# Fitting an antibody to a DUF1659 protein

A phenylalanine on a strand, beside a helix rich in leucine and alanine, is the landmark of this site on a DUF1659 domain-containing protein from Bacillaceae. The structures and binding outcomes described here were all computed, and none was measured.

Target: MATAALIDSAMRLELDGGLDADNKPVMKYKNFAHVKTTSTPDQLEAVATALAGLQVYPLVGIRRNDSFAIQQ

Starting antibody Fv: VH: QVQLVQSGAEVKKPGSSVKVSCRASGGTSSIYTISWVRQAPGQGLEWMGGIISLVGATHYAQKFQGRVTITADASTSTAYMELSSLRSEDTAVYYCARRDLRELRSSDPFSLTGEYWGQGTLVTVSS VL: AIRMTQSPSSVSASVGDRVTITCRASQSVLLLLAWYQQKPGKAPKLLIYSASRLASGVPSRFSGSGSGTDFTLTISSLQPEDFATYYCQQYDDYPFTFGPGTKVDIK

Predicted structure:
């Protein structure tokens, strides 16, 4: 039976980039690699909130991307 | 006031690795970046990479990618920089610097616009 | 990587003199430029960030200006404690590169 081991995590900030030249919504992203795989949602939110205070664009979402190794 | 104290000087042979520690005292913030910068004798400064506290996100300068590993232990307020496959041109003073993300304004958390620097650690690579 | 240059490489000046140091980036770094002071045997100290903003505790005789590719650090009235090497650094794009430094000697 195959199993999956979490081997890496990354965090993505989703930012409201305002409107483009045609008045259409634009989404901006900031990616942070090699997040500790044991990071909790609360820890990710605390860091994302601190980082958002430094951004020009408002924070509208936080995503976590996980990489798993499939083991036999 | 944050104070950063680094581990002592080291002499290493080519091909080996070195791990430098950087211990913070006096700060209360849990959200900060530790960056690493080196300075070869008589030369300028070179940014190596950094780590965001709490969640451990890292960014490395491409030049050191694959040879450098930056880690942090929040329970001991200590960051570490390990450089492997050492060469003579890696002889330098290695500095850590801390930027508290809530206190200085910048668009990039890995920038060195922080006010706190360690005393430096001389690493000498010779055969 | 963004290449940074500084001019002059060194300067000798008297106490009270106005000293001007320039820094040039190989491409625009907008306002994302910092200046550091480093005395022999010591860690660098942040003086200026965002091209023109003084860091905490830095005397007002230090000022920064410029944007894009050309930046200037000015010491309006040189003091004996200003003997040091000064580095600019861009933090717009990775890796965050430093200029080669300008050594200021007090005569």
């Amino acid at each position: 039976m195959a199993t999956a081991a979490l081997i890496d995590s990354a965090m993505r900030l989703e930012l409201d980039g305002g409107l483009d030249a045609d008045n259409k919504p634009v989404m901006k992203y900031k990616n942070f690699a090699h997040v500790k795989t044991t990071s909790t949602p609360d820890q990710l939110e605390a860091v994302a909130t601190a980082l958002a205070g430094l951004q020009v664009y408002p924070l509208v979402g936080i995503r976590r991307n996980d990489s798993f190794a499939i083991q036999q | 006031q944050v104070q950063l104290v680094q581990s002592g000087a080291e002499v290493k042979k080519p091909g080996s690795s070195v791990k430098v520690s950087c211990r913070a005292s006096g700060g209360t913030s849990s959200i900060y970046t530790i960056s690493w910068v080196r300075q070869a004798p008589g030369q300028g400064l070179e940014w190596m990479g950094g780590i965001i506290s709490l969640v451990g996100a890292t960014h490395y300068a491409q030049k050191f990618q694959g040879r450098v590993t930056i880690t942090a232990d929040a329970s001991t307020s200590t960051a570490y920089m390990e450089l492997s496959s050492l060469r003579s041109e890696d002889t330098a003073v290695y500095y850590c610097a801390r930027r508290d993300l809530r206190e200085l304004r910048s668009s990039d958390p890995f920038s060195l616009t922080g006010e706190y620097w360690g005393q430096g650690t001389l690493v000498t690579v010779s055969s | 990587a963004i290449r940074m240059t500084q001019s002059p490489s060194s300067v000798s000046a008297s106490v009270g003199d106005r000293v001007t140091i320039t820094c040039r980036a190989s491409q625009s770094v907008l306002l994302l430029l910092a200046w550091y002071q480093q005395k022999p045997g010591k860690a660098p100290k942040l003086l200026i960030y965002s091209a023109s903003r003084l860091a905490s505790g830095v005397p007002s005789r230090f000022s920064g200006s410029g944007s894009g590719t050309d930046f200037t650090l000015t010491i309006s009235s040189l003091q004996p404690e200003d003997f040091a090497t000064y580095y600019c650094q861009q933090y717009d794009d990775y890796p965050f590169t430093f200029g080669p430094g300008t050594k200021v000697d007090i005569k």

HC and LC mark the antibody's heavy and light chains, each numbered sequentially. At the start, HC I31, L54 and V55 lay against the target helix, while HC I52, A57, P109 and F110 surrounded target F32. Each step was compared with the baseline, the best design so far.

## 1. HC L54F/V55L/R99T/R105H

HC L54F/V55L/R99T/R105H was a poorer predicted binder. HC L54 and V55 had both rested on target Q43 and V47, and the variant could not be placed reliably. Bulkier side chains may have crowded the helix, though no single change can be blamed.

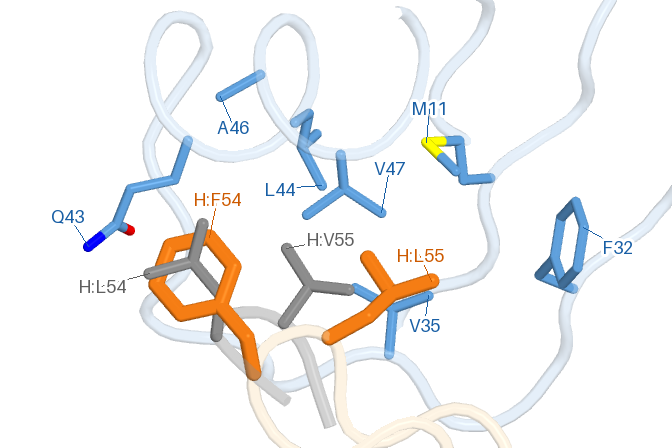
HC V55L and L54F near target Q43, L44 and V47, with old side chains gray, new ones orange and target residues blue. These views use one predicted model apiece and draw its polar contacts as dashes; some don't hold up in repeat predictions, and the text doesn't count them.

## 2. HC I31F/V55D

HC I31F/V55D was predicted to impair binding. No dependable pose emerged. Aspartate put a charge where valine had met target L44 and V47, a plausible penalty, while phenylalanine added bulk opposite target A46 and A50.

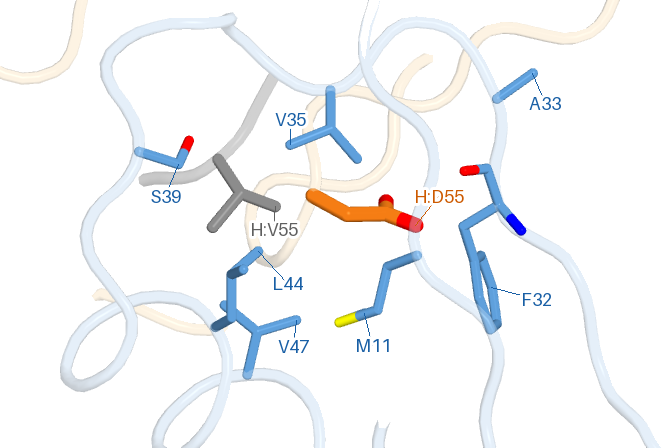
HC V55D, overlaid on the earlier pose, near target V35, L44 and V47.

## 3. HC L54F/L104A

Predicted binding fell with HC L54F/L104A, and the pose became uncertain. HC L104 had only grazed target L54, so the ring introduced beside target Q43 and V47 is the likelier cause.

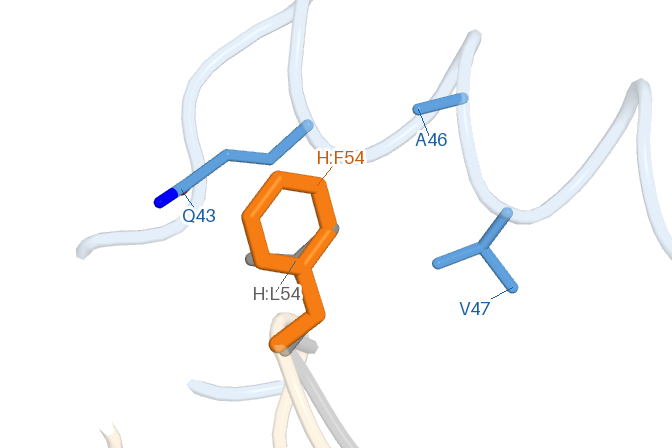
HC L54F beside target Q43, A46 and V47.

## 4. HC I31Y/I52V

HC I31Y/I52V gave a poorer predicted binder, with no trustworthy pose. Tyrosine may have been too large for the target's A46, V47 and A50 patch, or valine too short to cover target F32.

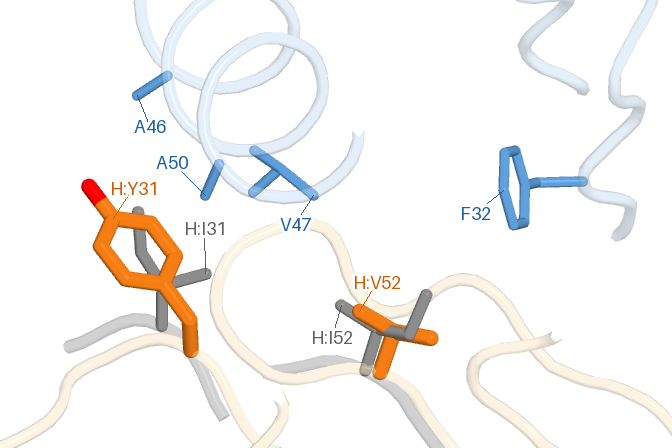
HC I31Y and I52V with target F32, A46, V47 and A50.

## 5. HC L101I/S106T

HC L101I/S106T left predicted binding about the same and was not kept. Isoleucine met target L51 as leucine had, and threonine stayed peripheral. HC A57 and F110 slipped off target F32 at no evident cost.

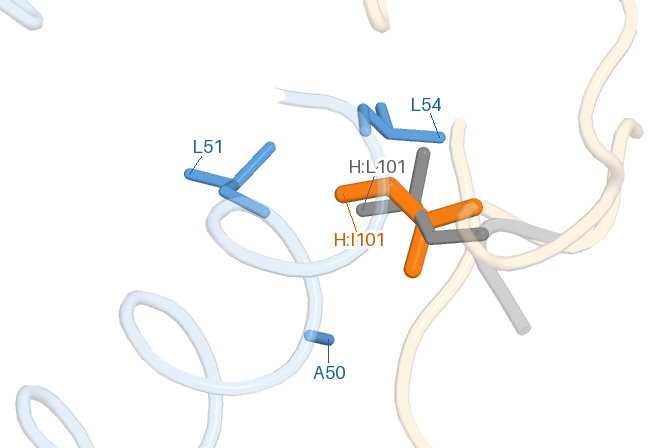
HC L101I near target A50, L51 and L54.

## 6. HC R99K/S107N

HC R99K/S107N made little predicted difference, so the baseline stood. Lysine made no lasting contact, and asparagine lost the backbone hydrogen bond from HC S107 to target Q55, suggesting that bond mattered little.

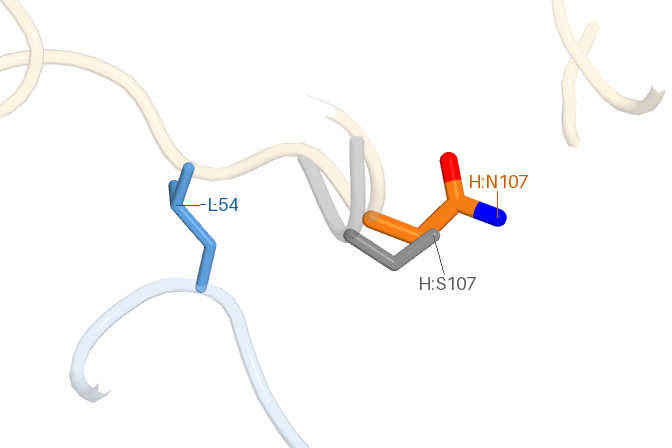
HC S107N beside target L54.

## 7. HC I52L/T58S

With HC I52L/T58S, predicted binding held level and the baseline stayed. Leucine reached beyond target F32 to V47 and L51, without apparent benefit. Serine preserved the bond to target A33, which joined the two backbones and needed no threonine methyl.

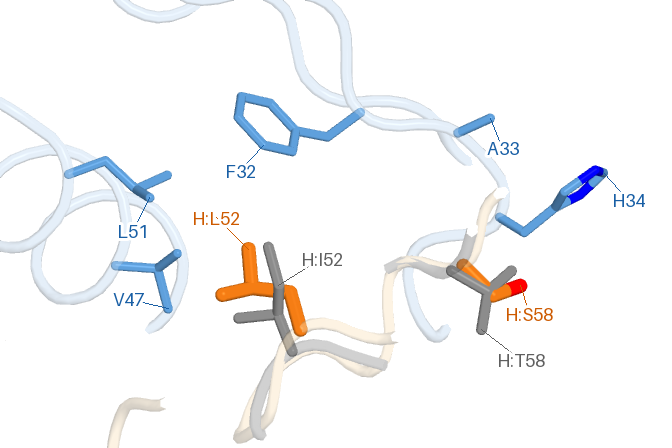
HC I52L and T58S with target F32, A33, V47 and L51.

## 8. HC S107D and LC D92F

HC S107D with LC D92F was predicted to be neutral and was set aside. HC 107 lost its hydrogen bond to target Q55, while the LC 92 backbone gained one to target K30, perhaps an even trade.

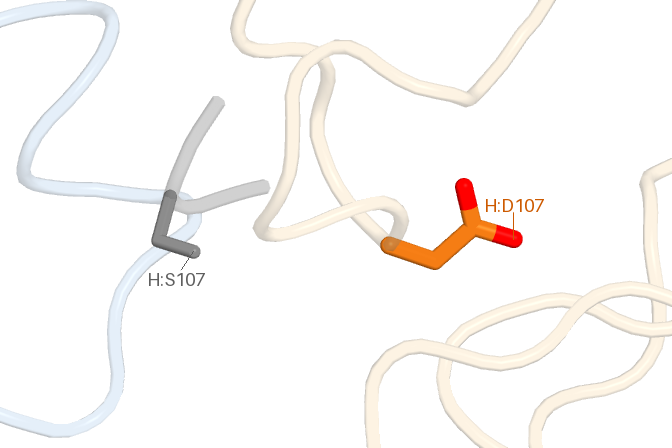
HC S107D, with the old binder overlaid on the new pose and no target residue close enough to draw.

## 9. HC L54N/S106Y

HC L54N/S106Y was a poorer predicted binder and had no convincing placement. Polar asparagine probably covered target V47 less well than leucine, although the large tyrosine near target L54 could also have interfered.

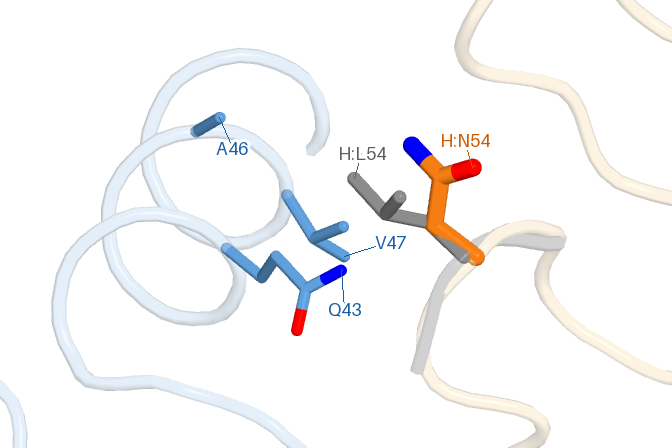
HC L54N against target Q43, A46 and V47.

## 10. HC V55I/S106E

HC V55I/S106E was predicted to improve binding and became the baseline. Isoleucine kept valine's backbone bond to target K36 and its packing against target Q43, L44 and V47, while trading target S39 for M11 and V35. Its extra carbon probably filled this hydrophobic hollow better. Glutamate, like serine, only brushed target L54.

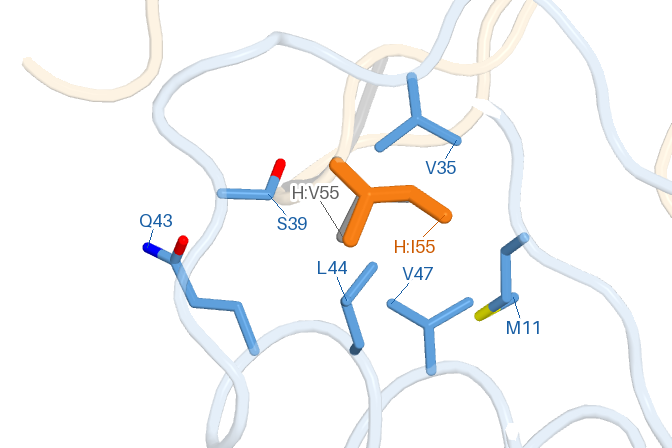
HC V55I among target M11, V35, L44 and V47.

## 11. HC A57S/F110M

HC A57S/F110M was a far better predicted binder, and both changes were carried forward. Alanine had merely skimmed the target from F32 to V35, whereas serine hydrogen-bonded to the target A33 backbone. Nearby, HC H59 gained its own bond to that backbone and settled against target F32.

HC 110 moved from target F32 to V56, and HC P109 left target F32 and L51. The new polar bonds may have anchored the loop, but their effect cannot be separated from this rearrangement.

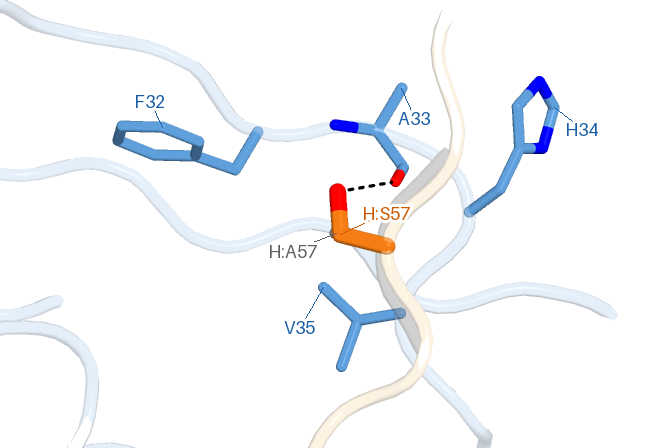
HC A57S alongside target F32, A33, H34 and V35.

## 12. HC L54V/I55R/P109E and LC Y94F

HC L54V/I55R/P109E with LC Y94F was predicted to impair binding severely. The complex could not be modelled with confidence. Among these changes, arginine is the chief suspect, being long and charged where isoleucine had nestled against target V35, L44 and V47.

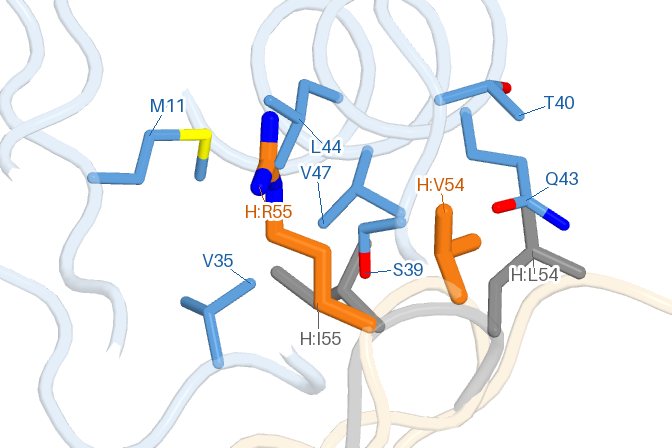
HC I55R and L54V, overlaid on the earlier pose, near target V35, Q43, L44 and V47.

## 13. HC T33I/R99M/M110Q and LC Y94F

HC T33I/R99M/M110Q with LC Y94F made a better predicted binder and the new baseline. HC I33 edged toward target L51, HC M99 made no stable contact, and HC Q110 gave up target V56 to graze G53 and L54. LC 94 stayed on target F32 without its hydroxyl, and LC L32 gained packing against target L54. These small shifts do not clearly explain the gain.

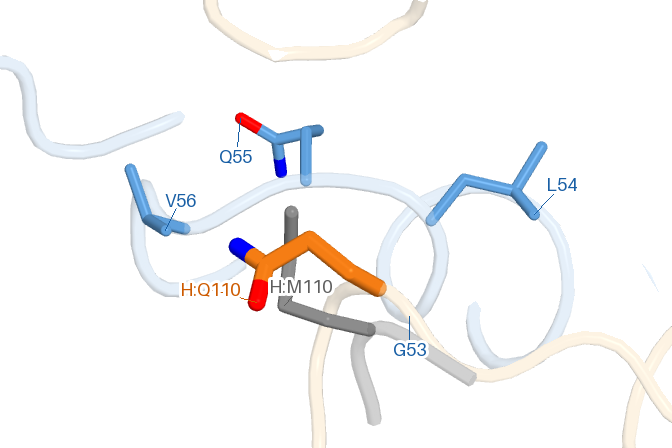
HC M110Q near target G53, L54, Q55 and V56.

## 14. HC I31F/H59P/L112P and LC L30Y

Predicted binding dropped sharply with HC I31F/H59P/L112P and LC L30Y. HC F31 retained the helix contacts, and LC Y30 touched target K28 as well as Y57. Proline at HC 59, however, lost histidine's packing against target F32 and A33 and its bond to the A33 backbone. Proline cannot donate a hydrogen bond, making this a likely contributor.

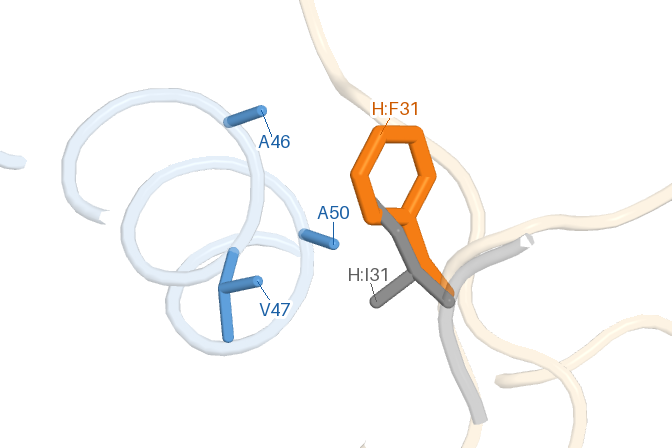
HC I31F facing target A46, V47 and A50.

## 15. HC I55L/S57N/P109Q and LC F94I

HC I55L/S57N/P109Q with LC F94I was a poorer predicted binder. Leucine still occupied the hollow, but asparagine turned to target V35, and HC 57, 58 and 59 all lost their bonds to target A33. LC I94 also lost the ring's contact with target F32. These losses apparently outweighed new contacts with target T49, L54 and V56.

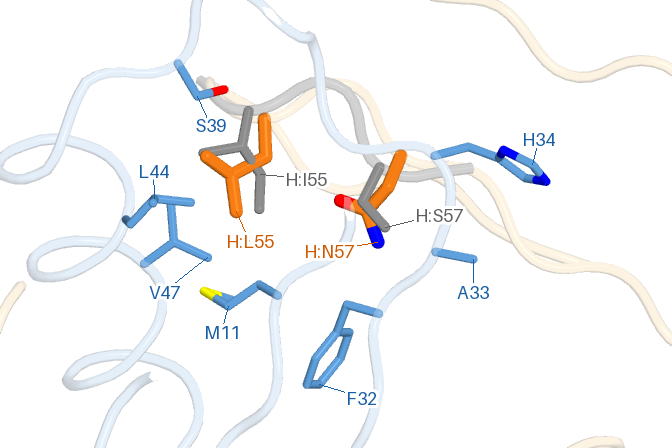
HC I55L and S57N with target M11, F32, A33, L44 and V47.

## 16. HC S30D and LC L30D

HC S30D with LC L30D left the prediction essentially unchanged, and neither was kept. HC 30 remained out of contact. LC 30 exchanged packing against target Y57 for a salt bridge to target K28, seemingly of similar value.

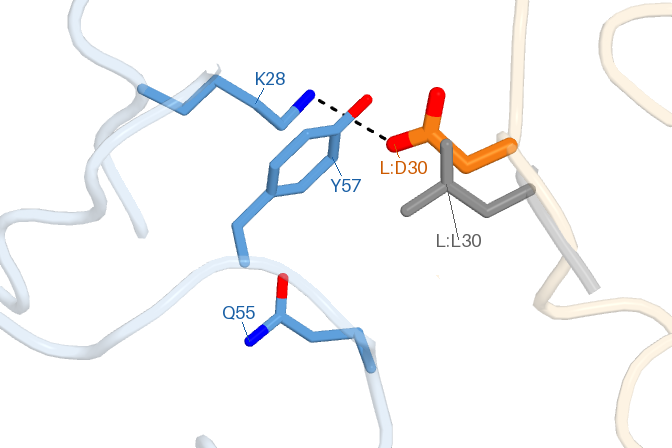
LC L30D near target K28, Q55 and Y57.

## 17. HC S57D/R102E and LC L30Y/L32R

HC S57D/R102E with LC L30Y/L32R was a much poorer predicted binder. HC 57, 58 and 59 lost their bonds to target A33, perhaps because charged aspartate cannot donate a hydrogen bond as serine can. The light chain loosened too, with LC R32 leaving target L54 and LC Y30 scarcely reaching target Y57.

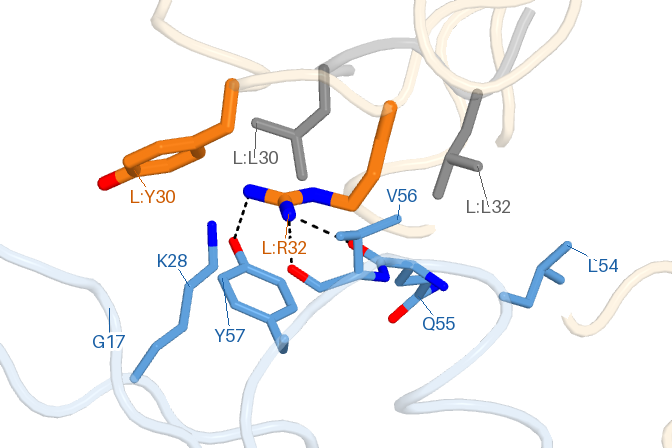
LC L32R and L30Y near target K28, L54, Q55 and Y57.

## 18. HC T58D and LC D92Y

HC T58D with LC D92Y roughly matched the baseline in predicted binding and did not replace it. HC D58 bonded to target H34 instead of A33, which HC H59 also released. Tyrosine lay against target K30 while LC D93 took over the salt bridge, so gains may have balanced losses.

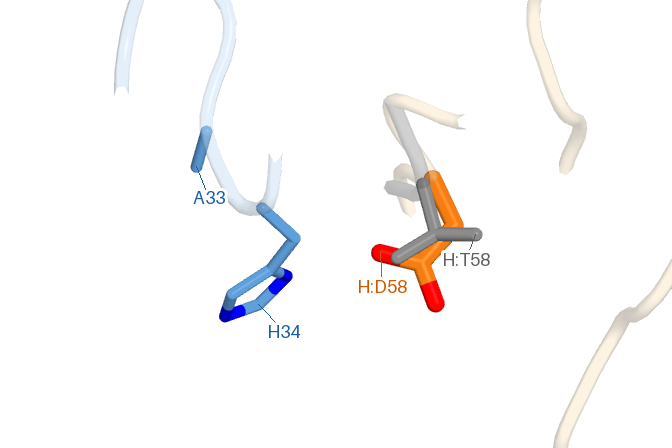
HC T58D beside target A33 and H34.

## The resulting design

The best design came from step 13 and was a far better predicted binder than the start. It carried HC T33I/V55I/A57S/R99M/S106E/F110Q and LC Y94F.

Final sequence: VH: QVQLVQSGAEVKKPGSSVKVSCRASGGTSSIYIISWVRQAPGQGLEWMGGIISLIGSTHYAQKFQGRVTITADASTSTAYMELSSLRSEDTAVYYCARMDLRELRESDPQSLTGEYWGQGTLVTVSS VL: AIRMTQSPSSVSASVGDRVTITCRASQSVLLLLAWYQQKPGKAPKLLIYSASRLASGVPSRFSGSGSGTDFTLTISSLQPEDFATYYCQQYDDFPFTFGPGTKVDIK

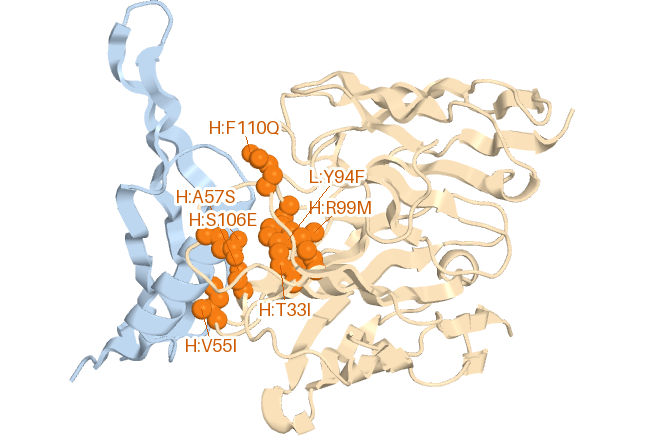
The final complex, with the target pale blue, the binder pale orange and side chains that differ from the start as orange spheres.

## What this target wants

Along the target helix, the predictions favor aliphatic side chains: isoleucine at HC 31, leucine at HC 54, isoleucine at HC 55, and either at HC 101. Variants with rings at HC 31 or 54, smaller residues at HC 54, or charges at HC 55 all fared worse, though always alongside other changes.

Around target F32 and A33, they favor isoleucine or leucine at HC 52, an aromatic ring at LC 94, and hydrogen bonds from HC S57, the HC 58 backbone and HC H59. Asparagine or aspartate at HC 57 and proline at HC 59 look best avoided.

At the rim, the predictions favor keeping LC L32 against target L54, but leave room for leucine or aspartate at LC 30, and for aspartate or an aromatic residue at LC 92.